Shaping a minibinder against a Fido domain

A phenylalanine at the end of a target helix offers its ring to both helices of a 68-residue minibinder. The target is a Fido domain-containing protein from Bacilli.

Target sequence: MSIYYLTVEDISKMNAFQITNYSPEEQMGIKDLTALEMAVHQPSQNIFNQELYPAMEEKAAILMINIVKRHPFFNANKRTAIMAIDSFLQFNGYEVQFELEEGIQLVIDIATYETDDFENLKGHVSKVIKSKIIK

Starting binder: DEEEALRRIIRVLARAAPKKRPIRARIRAARGGGGGGEEAEERARALASPLLLLLLQIYYEEDKRERQ

Predicted structure:
């Protein structure tokens, strides 16, 4: 069964939604298209005909991390990232439920992560997401 | 301020959960409809854009309820 991957257009609509309905005074839109394209395409990457991120929670983790850390939009990157992973998982048949404090802490953990150990960050975020999804 | 905005979004997502079930059912039906893999992929892709708009509307309505 194939996986639906979000597009630049999909995530840009989420960013526009966040700005127009919640913070219309903030500048909407793409600040760094290269960063956004990386975020969109990295979940589906293959190396030597093997998926680099085979688990759904890993795909969601890498999507979320790229949006939160690389700031592809002028504003609302964190809120957009949350909506993006919720939509990504829903479109692929998963139910996701963030408990409030865990969801807040997850975003804070990503935003404040200061080390270069990307694998450690990805592992942590994947584990949290896995604990919140039901097929 | 930013923390509060994040808390609000997470509460909205939690409250929207029952309303998202038809979206998942539509995606599953499009993919499991017995067509070839390519045709199932095209059907799922064609549904994704309208279903995204529906999902965004669900979030909007739950956000309005959260503000009240």
């Amino acid at each position: 069964m194939s996986i639906y991957y979000l597009t630049v257009e999909d995530i840009s609509k989420m960013n526009a939604f966040q700005i127009t309905n919640y913070s219309p005074e903030e500048q909407m839109g793409i600040k760094d298209l290269t960063a956004l394209e990386m975020a969109v395409h990295q979940p589906s990457q293959n190396i030597f005909n093997q998926e680099l991120y085979p688990a759904m929670e890993e795909k969601a983790a890498i999507l979320m991390i790229n949006i939160v850390k690389r700031h592809p939009f002028f504003n609302a990157n964190k809120r957009t990232a949350i909506m993006a992973i919720d939509s990504f998982l829903q479109f692929n048949g998963y139910e996701v439920q963030f408990e409030l404090e865990e969801g807040i802490q997850l975003v804070i953990d990503i935003a404040t992560y200061e080390t270069d150990d990307f694998e450690n960050l990805k592992g942590h975020v994947s584990k949290v997401i896995k604990s919140k999804i039901i097929k | 301020d930013e923390e509060e905005a994040l808390r609000r979004i997470i509460r909205v997502l939690a409250r929207a959960a029952p309303k998202k079930r038809p979206i998942r059912a539509r995606i599953r039906a499009a993919r499991g409809g017995g067509g070839g893999g390519e045709e199932a992929e095209e059907r799922a892709r064609a549904l994704a854009s309208p279903l995204l708009l529906l999902l965004l509307q669900i979030y909007y309505e739950e956000d309005k309820r959260e503000r009240q």

That phenylalanine is the target's F91. Each trial mutates the template, meaning the best binder so far. All structures and binding effects here are judgments from computer prediction, not measurements.

Trial 1 changes R to Y at positions 7 and 24. Binder R7 touches target L100 and I104 and pairs with E101; binder R24 hydrogen-bonds to target Q90 and pairs with E95. The variant is predicted to bind far worse, with no reliable placement. Neutral tyrosines cannot keep either salt bridge, a plausible cause.

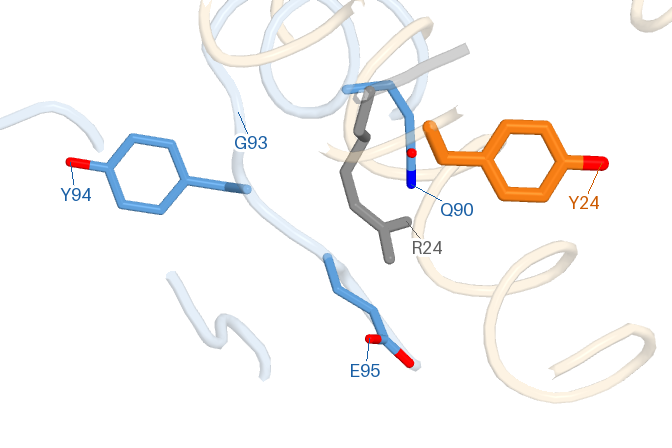
R (gray) to Y (orange) at position 24, overlaid on the template pose, with target Q90, G93, Y94 and E95 in blue. Only one of the repeated predictions is pictured each time, with dashes for its possible hydrogen bonds; only those that persist from model to model count as bonds in the text.

Trial 2 makes R to T at position 31 and Y to L at position 59. The arginine meets target M1 and the F91 backbone; the tyrosine touches target F17 and M83 and hydrogen-bonds to D86. This pair comes out far behind in the prediction and docks uncertainly. Losing either hydrogen bond could be responsible.

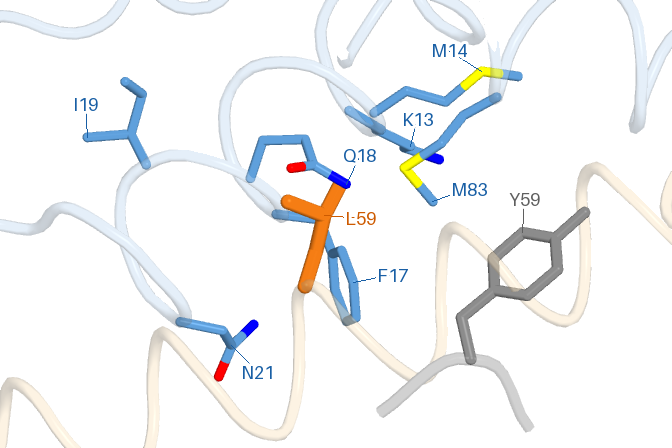
Y to L at position 59, overlaid near target F17 and M83.

Trial 3 changes A to E at position 5, which rests against target R79. Predicted binding is far worse, and no trustworthy complex forms. Glutamate might be expected to suit a neighboring arginine, so the contacts leave this unexplained.

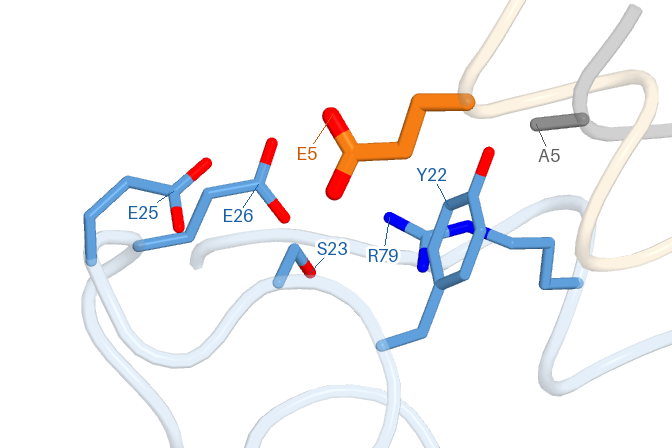
A to E at position 5, overlaid near target Y22, E25, E26 and R79.

Trial 4 makes R to L at position 45, which lies against target Y4. The design falls far behind in the prediction, its placement unresolved. Perhaps arginine's long, flat-ended cation suits the aromatic ring better than a short, branched hydrocarbon does.

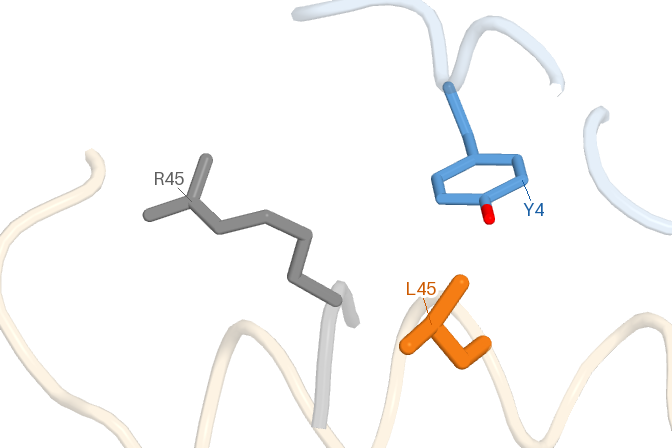
R to L at position 45, overlaid near target Y4.

Trial 5 combines R to M at position 7, beside target L100, E101 and I104, with E to H at position 41, which hydrogen-bonds to target S2. It is predicted to bind far worse and has no dependable pose. Methionine offers length without charge, though either mutation may be at fault.

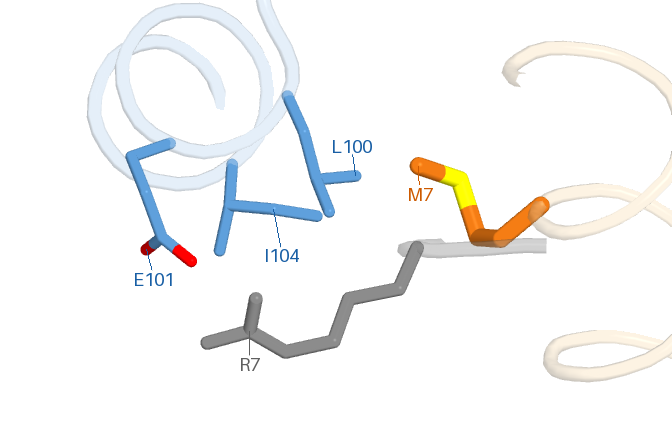
R to M at position 7, overlaid near target L100, E101 and I104.

Trial 6 makes L to F at position 56, which touches target F17 and M83, and D to L at position 63, which has no consistent partner. The variant comes out ahead in the prediction and becomes the template. Binder F56 additionally reaches target K13 and M14, while binder L63 meets target N21 and Y22. Both probably bury more surface, but their shares cannot be separated.

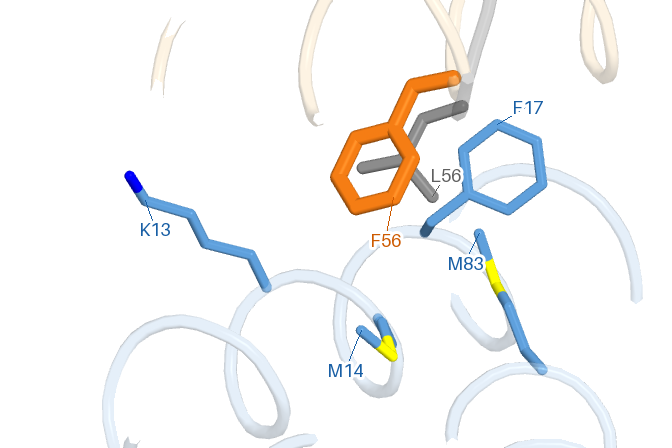
L to F at position 56, with target K13, M14, F17 and M83.

Trial 7 changes I to V at position 23, which grazes target F91, and R to P at position 31, which meets target M1 and the S2 backbone. Modelled binding is far worse, with no convincing arrangement. Proline lacks arginine's hydrogen-bond donors and may also distort the helix end.

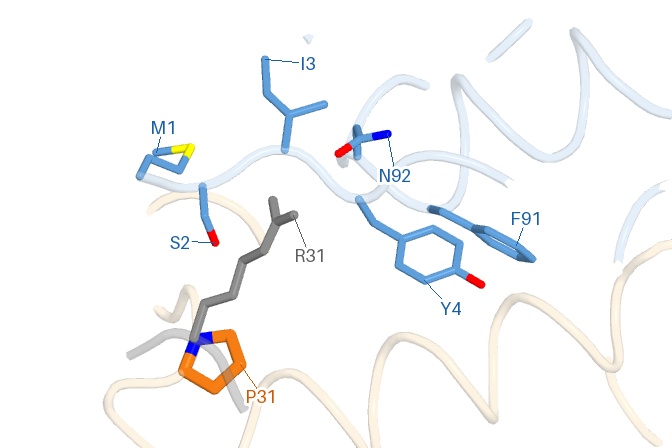
R to P at position 31, with target M1, S2, F91 and N92.

Trial 8 makes I to L at position 9, against target Q18 and Y22, and L to F at position 51, against target F91. This design is predicted to bind better, and both mutations are kept. Binder L9 adds target R79 and I82, binder F51 adds target Q90, and binder R31 and L47 gain contact with target F91. Closer packing at either site could explain the gain.

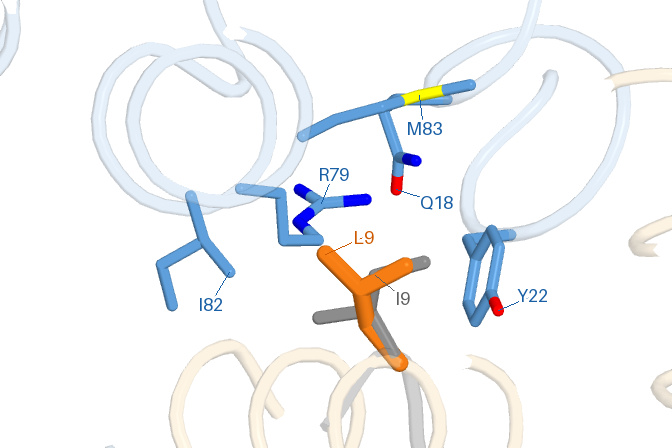
I to L at position 9, with target Q18, Y22, R79 and I82.

Trial 9 pairs L to A at position 55, beside target S87, with F to D at position 56, among target K13, M14, F17 and M83. The prediction puts it far behind, without a settled pose. Alanine removes bulk, and burying aspartate against a largely nonpolar patch is probably costly.

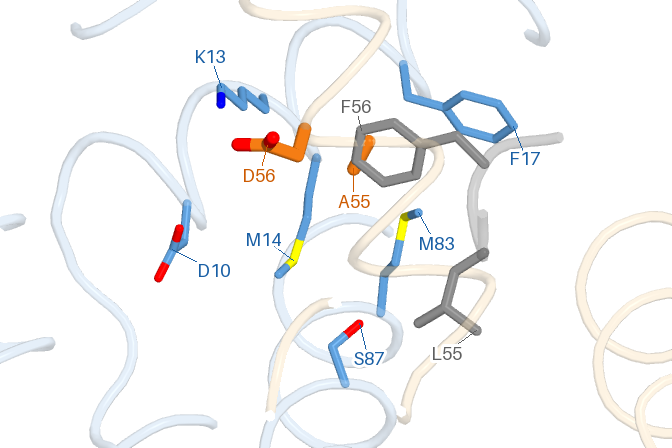
L to A at position 55 and F to D at position 56, overlaid near target M14, F17, M83 and S87.

Trial 10 changes R to H at position 31 and L to N at position 63. The arginine hydrogen-bonds to target N92 and the S2 and F91 backbones; the leucine touches target N21 and Y22. The variant is predicted to bind far worse and cannot be placed reliably. Histidine's shorter reach or asparagine's polarity may be the cause.

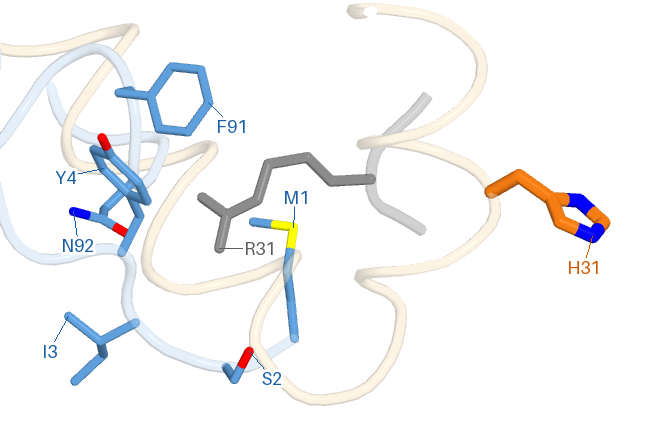
R to H at position 31, overlaid near target M1, S2, F91 and N92.

Trial 11 makes I to R at position 10, nestled among target I82, L100, G103 and I104, and G to W at position 32, which brushes target M1. It comes out far behind in the prediction, with uncertain docking. A charge in that hydrophobic hollow is a likely problem, although tryptophan could also crowd its neighbors.

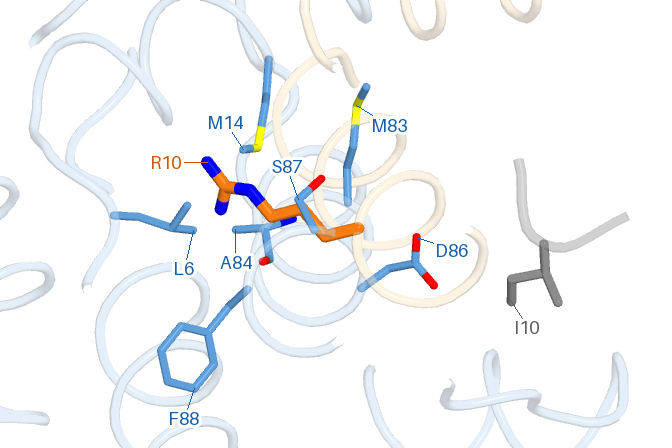
I to R at position 10, overlaid with target M83, D86, S87 and F88 shown.

Trial 12 changes only R to N at position 7, whose contacts remain target L100, E101 and I104. Predicted binding is far worse, with no clear pose. This isolates the position: it seems to need both a long stem for packing and a positive tip, a combination that asparagine, methionine and tyrosine all lack.

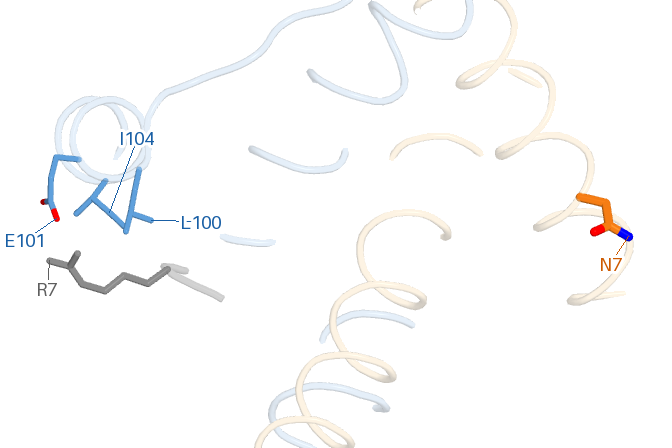
R to N at position 7, overlaid near target L100, E101 and I104.

Trial 13 combines A to E at position 5, beside target R79, with F to W at position 56, among target K13, M14, F17 and M83. The prediction is about level, so the template stays. Binder W56 keeps those contacts and hydrogen-bonds to target S87; binder E5 touches target Y22 and R79. The glutamate that fared poorly in trial 3 is tolerated here, perhaps cushioned by the tryptophan or by the mutations adopted since.

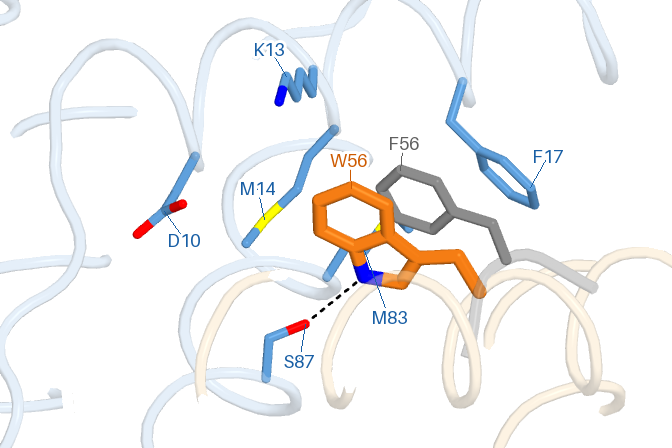
F to W at position 56, with target M14, F17, M83 and S87.

Trial 14 makes R to N at position 31, which links target M1, S2, F91 and N92. The design is predicted to bind far worse. Asparagine only skims target F91, and the hydrogen bonds disappear. Arginine's reach and multiple donors appear important, consistent with the variants carrying threonine, proline or histidine here.

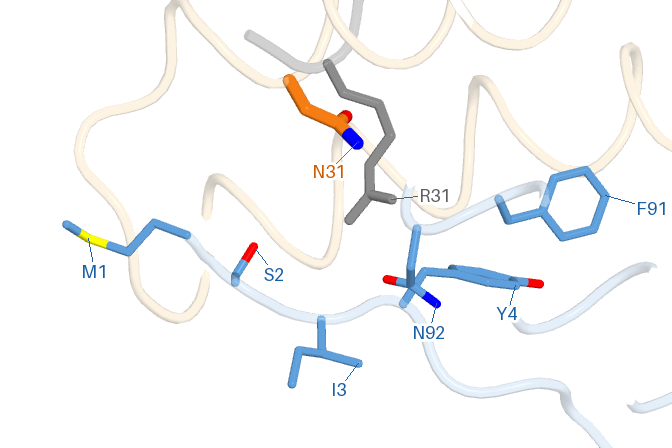
R to N at position 31, with target M1, S2, F91 and N92.

Trial 15 changes F to V at position 56, where the ring covers target K13, M14, F17 and M83. It comes out behind in the prediction. Valine retains only target F17 and is probably too small to fill the space.

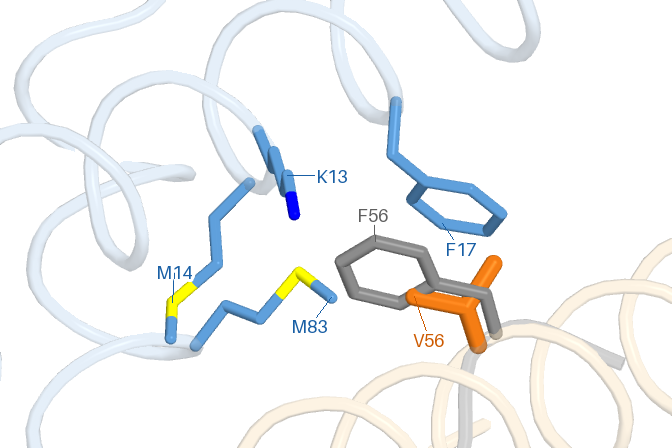
F to V at position 56, with target K13, M14, F17 and M83.

Trial 16 makes F to L at position 51, against target Q90 and F91, and at position 56, on the patch around target F17. Predicted binding is essentially unchanged, and the template keeps its phenylalanines. The leucines retain just target F91 and F17 respectively, but new contacts elsewhere, including a salt bridge from binder K20 to target E95, may compensate. The rings therefore seem dispensable, a warning against crediting them alone for trials 6 and 8.

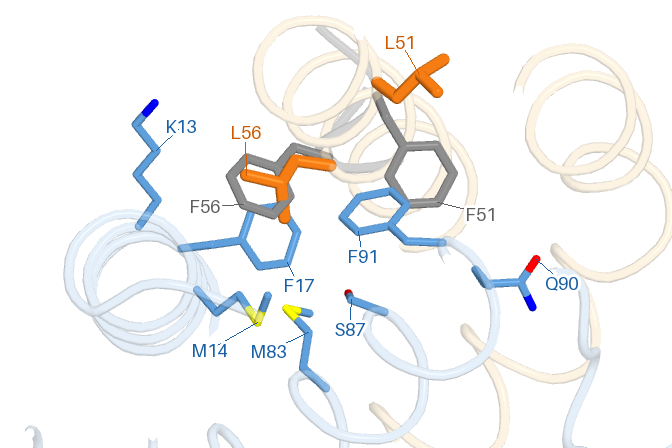
F to L at positions 51 and 56, with target F17, M83, Q90 and F91.

Trial 17 changes Y to E at position 60, which only grazes target F17 and N21. The variant is predicted to bind better and becomes the template. Binder E60 lies against target F17 and forms no salt bridge with the target. Its flexible stem may fit this edge better than a ring, though the contacts explain little.

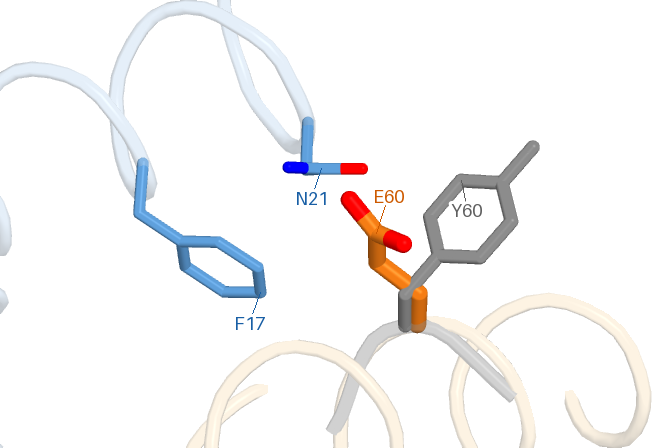
Y to E at position 60, with target F17 and N21.

Trial 18 makes L to P at position 47, against target F91, and E to D at position 60, against target F17. The pair comes out far behind in the prediction. Proline leaves target F91 and merely brushes Y4, while aspartate hardly reaches target F17 and N21. A disturbed helix, a shortened side chain or both may be responsible.

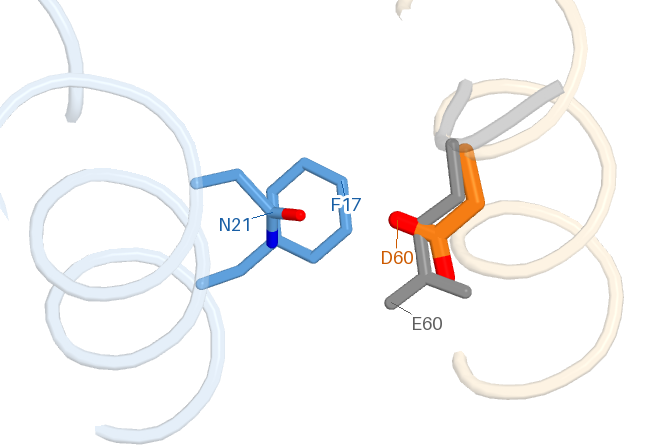
E to D at position 60, with target F17 and N21.

The best design is that of trial 17, which carries L9, F51, F56, E60 and L63. It has a confidently modelled interface and is predicted to bind far better than the start.

Final binder: DEEEALRRLIRVLARAAPKKRPIRARIRAARGGGGGGEEAEERARALASPFLLLLFQIYEEELKRERQ

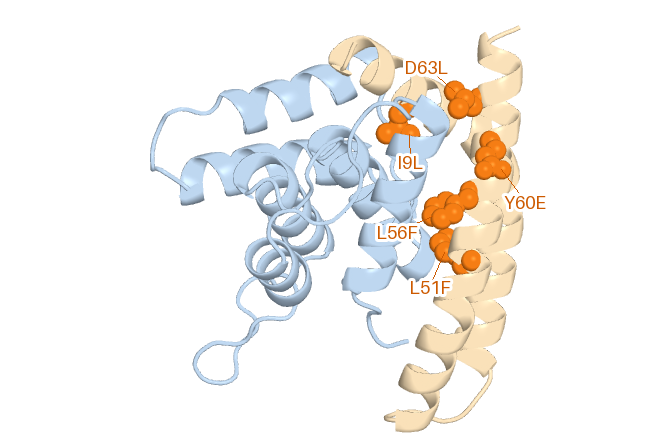
The final complex, with the target pale blue, the binder pale orange and its mutated side chains as orange spheres.

Against this target, the predictions favor arginine at binder position 7, for target L100, E101 and I104; at 31, for hydrogen bonds to target S2, F91 and N92; and at 45, against target Y4. Binder R24 and Y59 add polar contacts to target Q90, E95 and D86, though neither is tested alone.

They also favor nonpolar side chains at binder positions 9 and 10 near target I82, at 47 and 51 around target F91, and at 63 beside target Y22, all on evidence from paired mutations. Near target F17, binder position 60 suits glutamate, and 56 suits a large hydrophobic residue: phenylalanine or, in the combinations tried, tryptophan or leucine. They disfavor replacing the anchoring arginines, shrinking position 56 to valine and, less certainly, putting charge into hydrophobic patches or proline into the helices.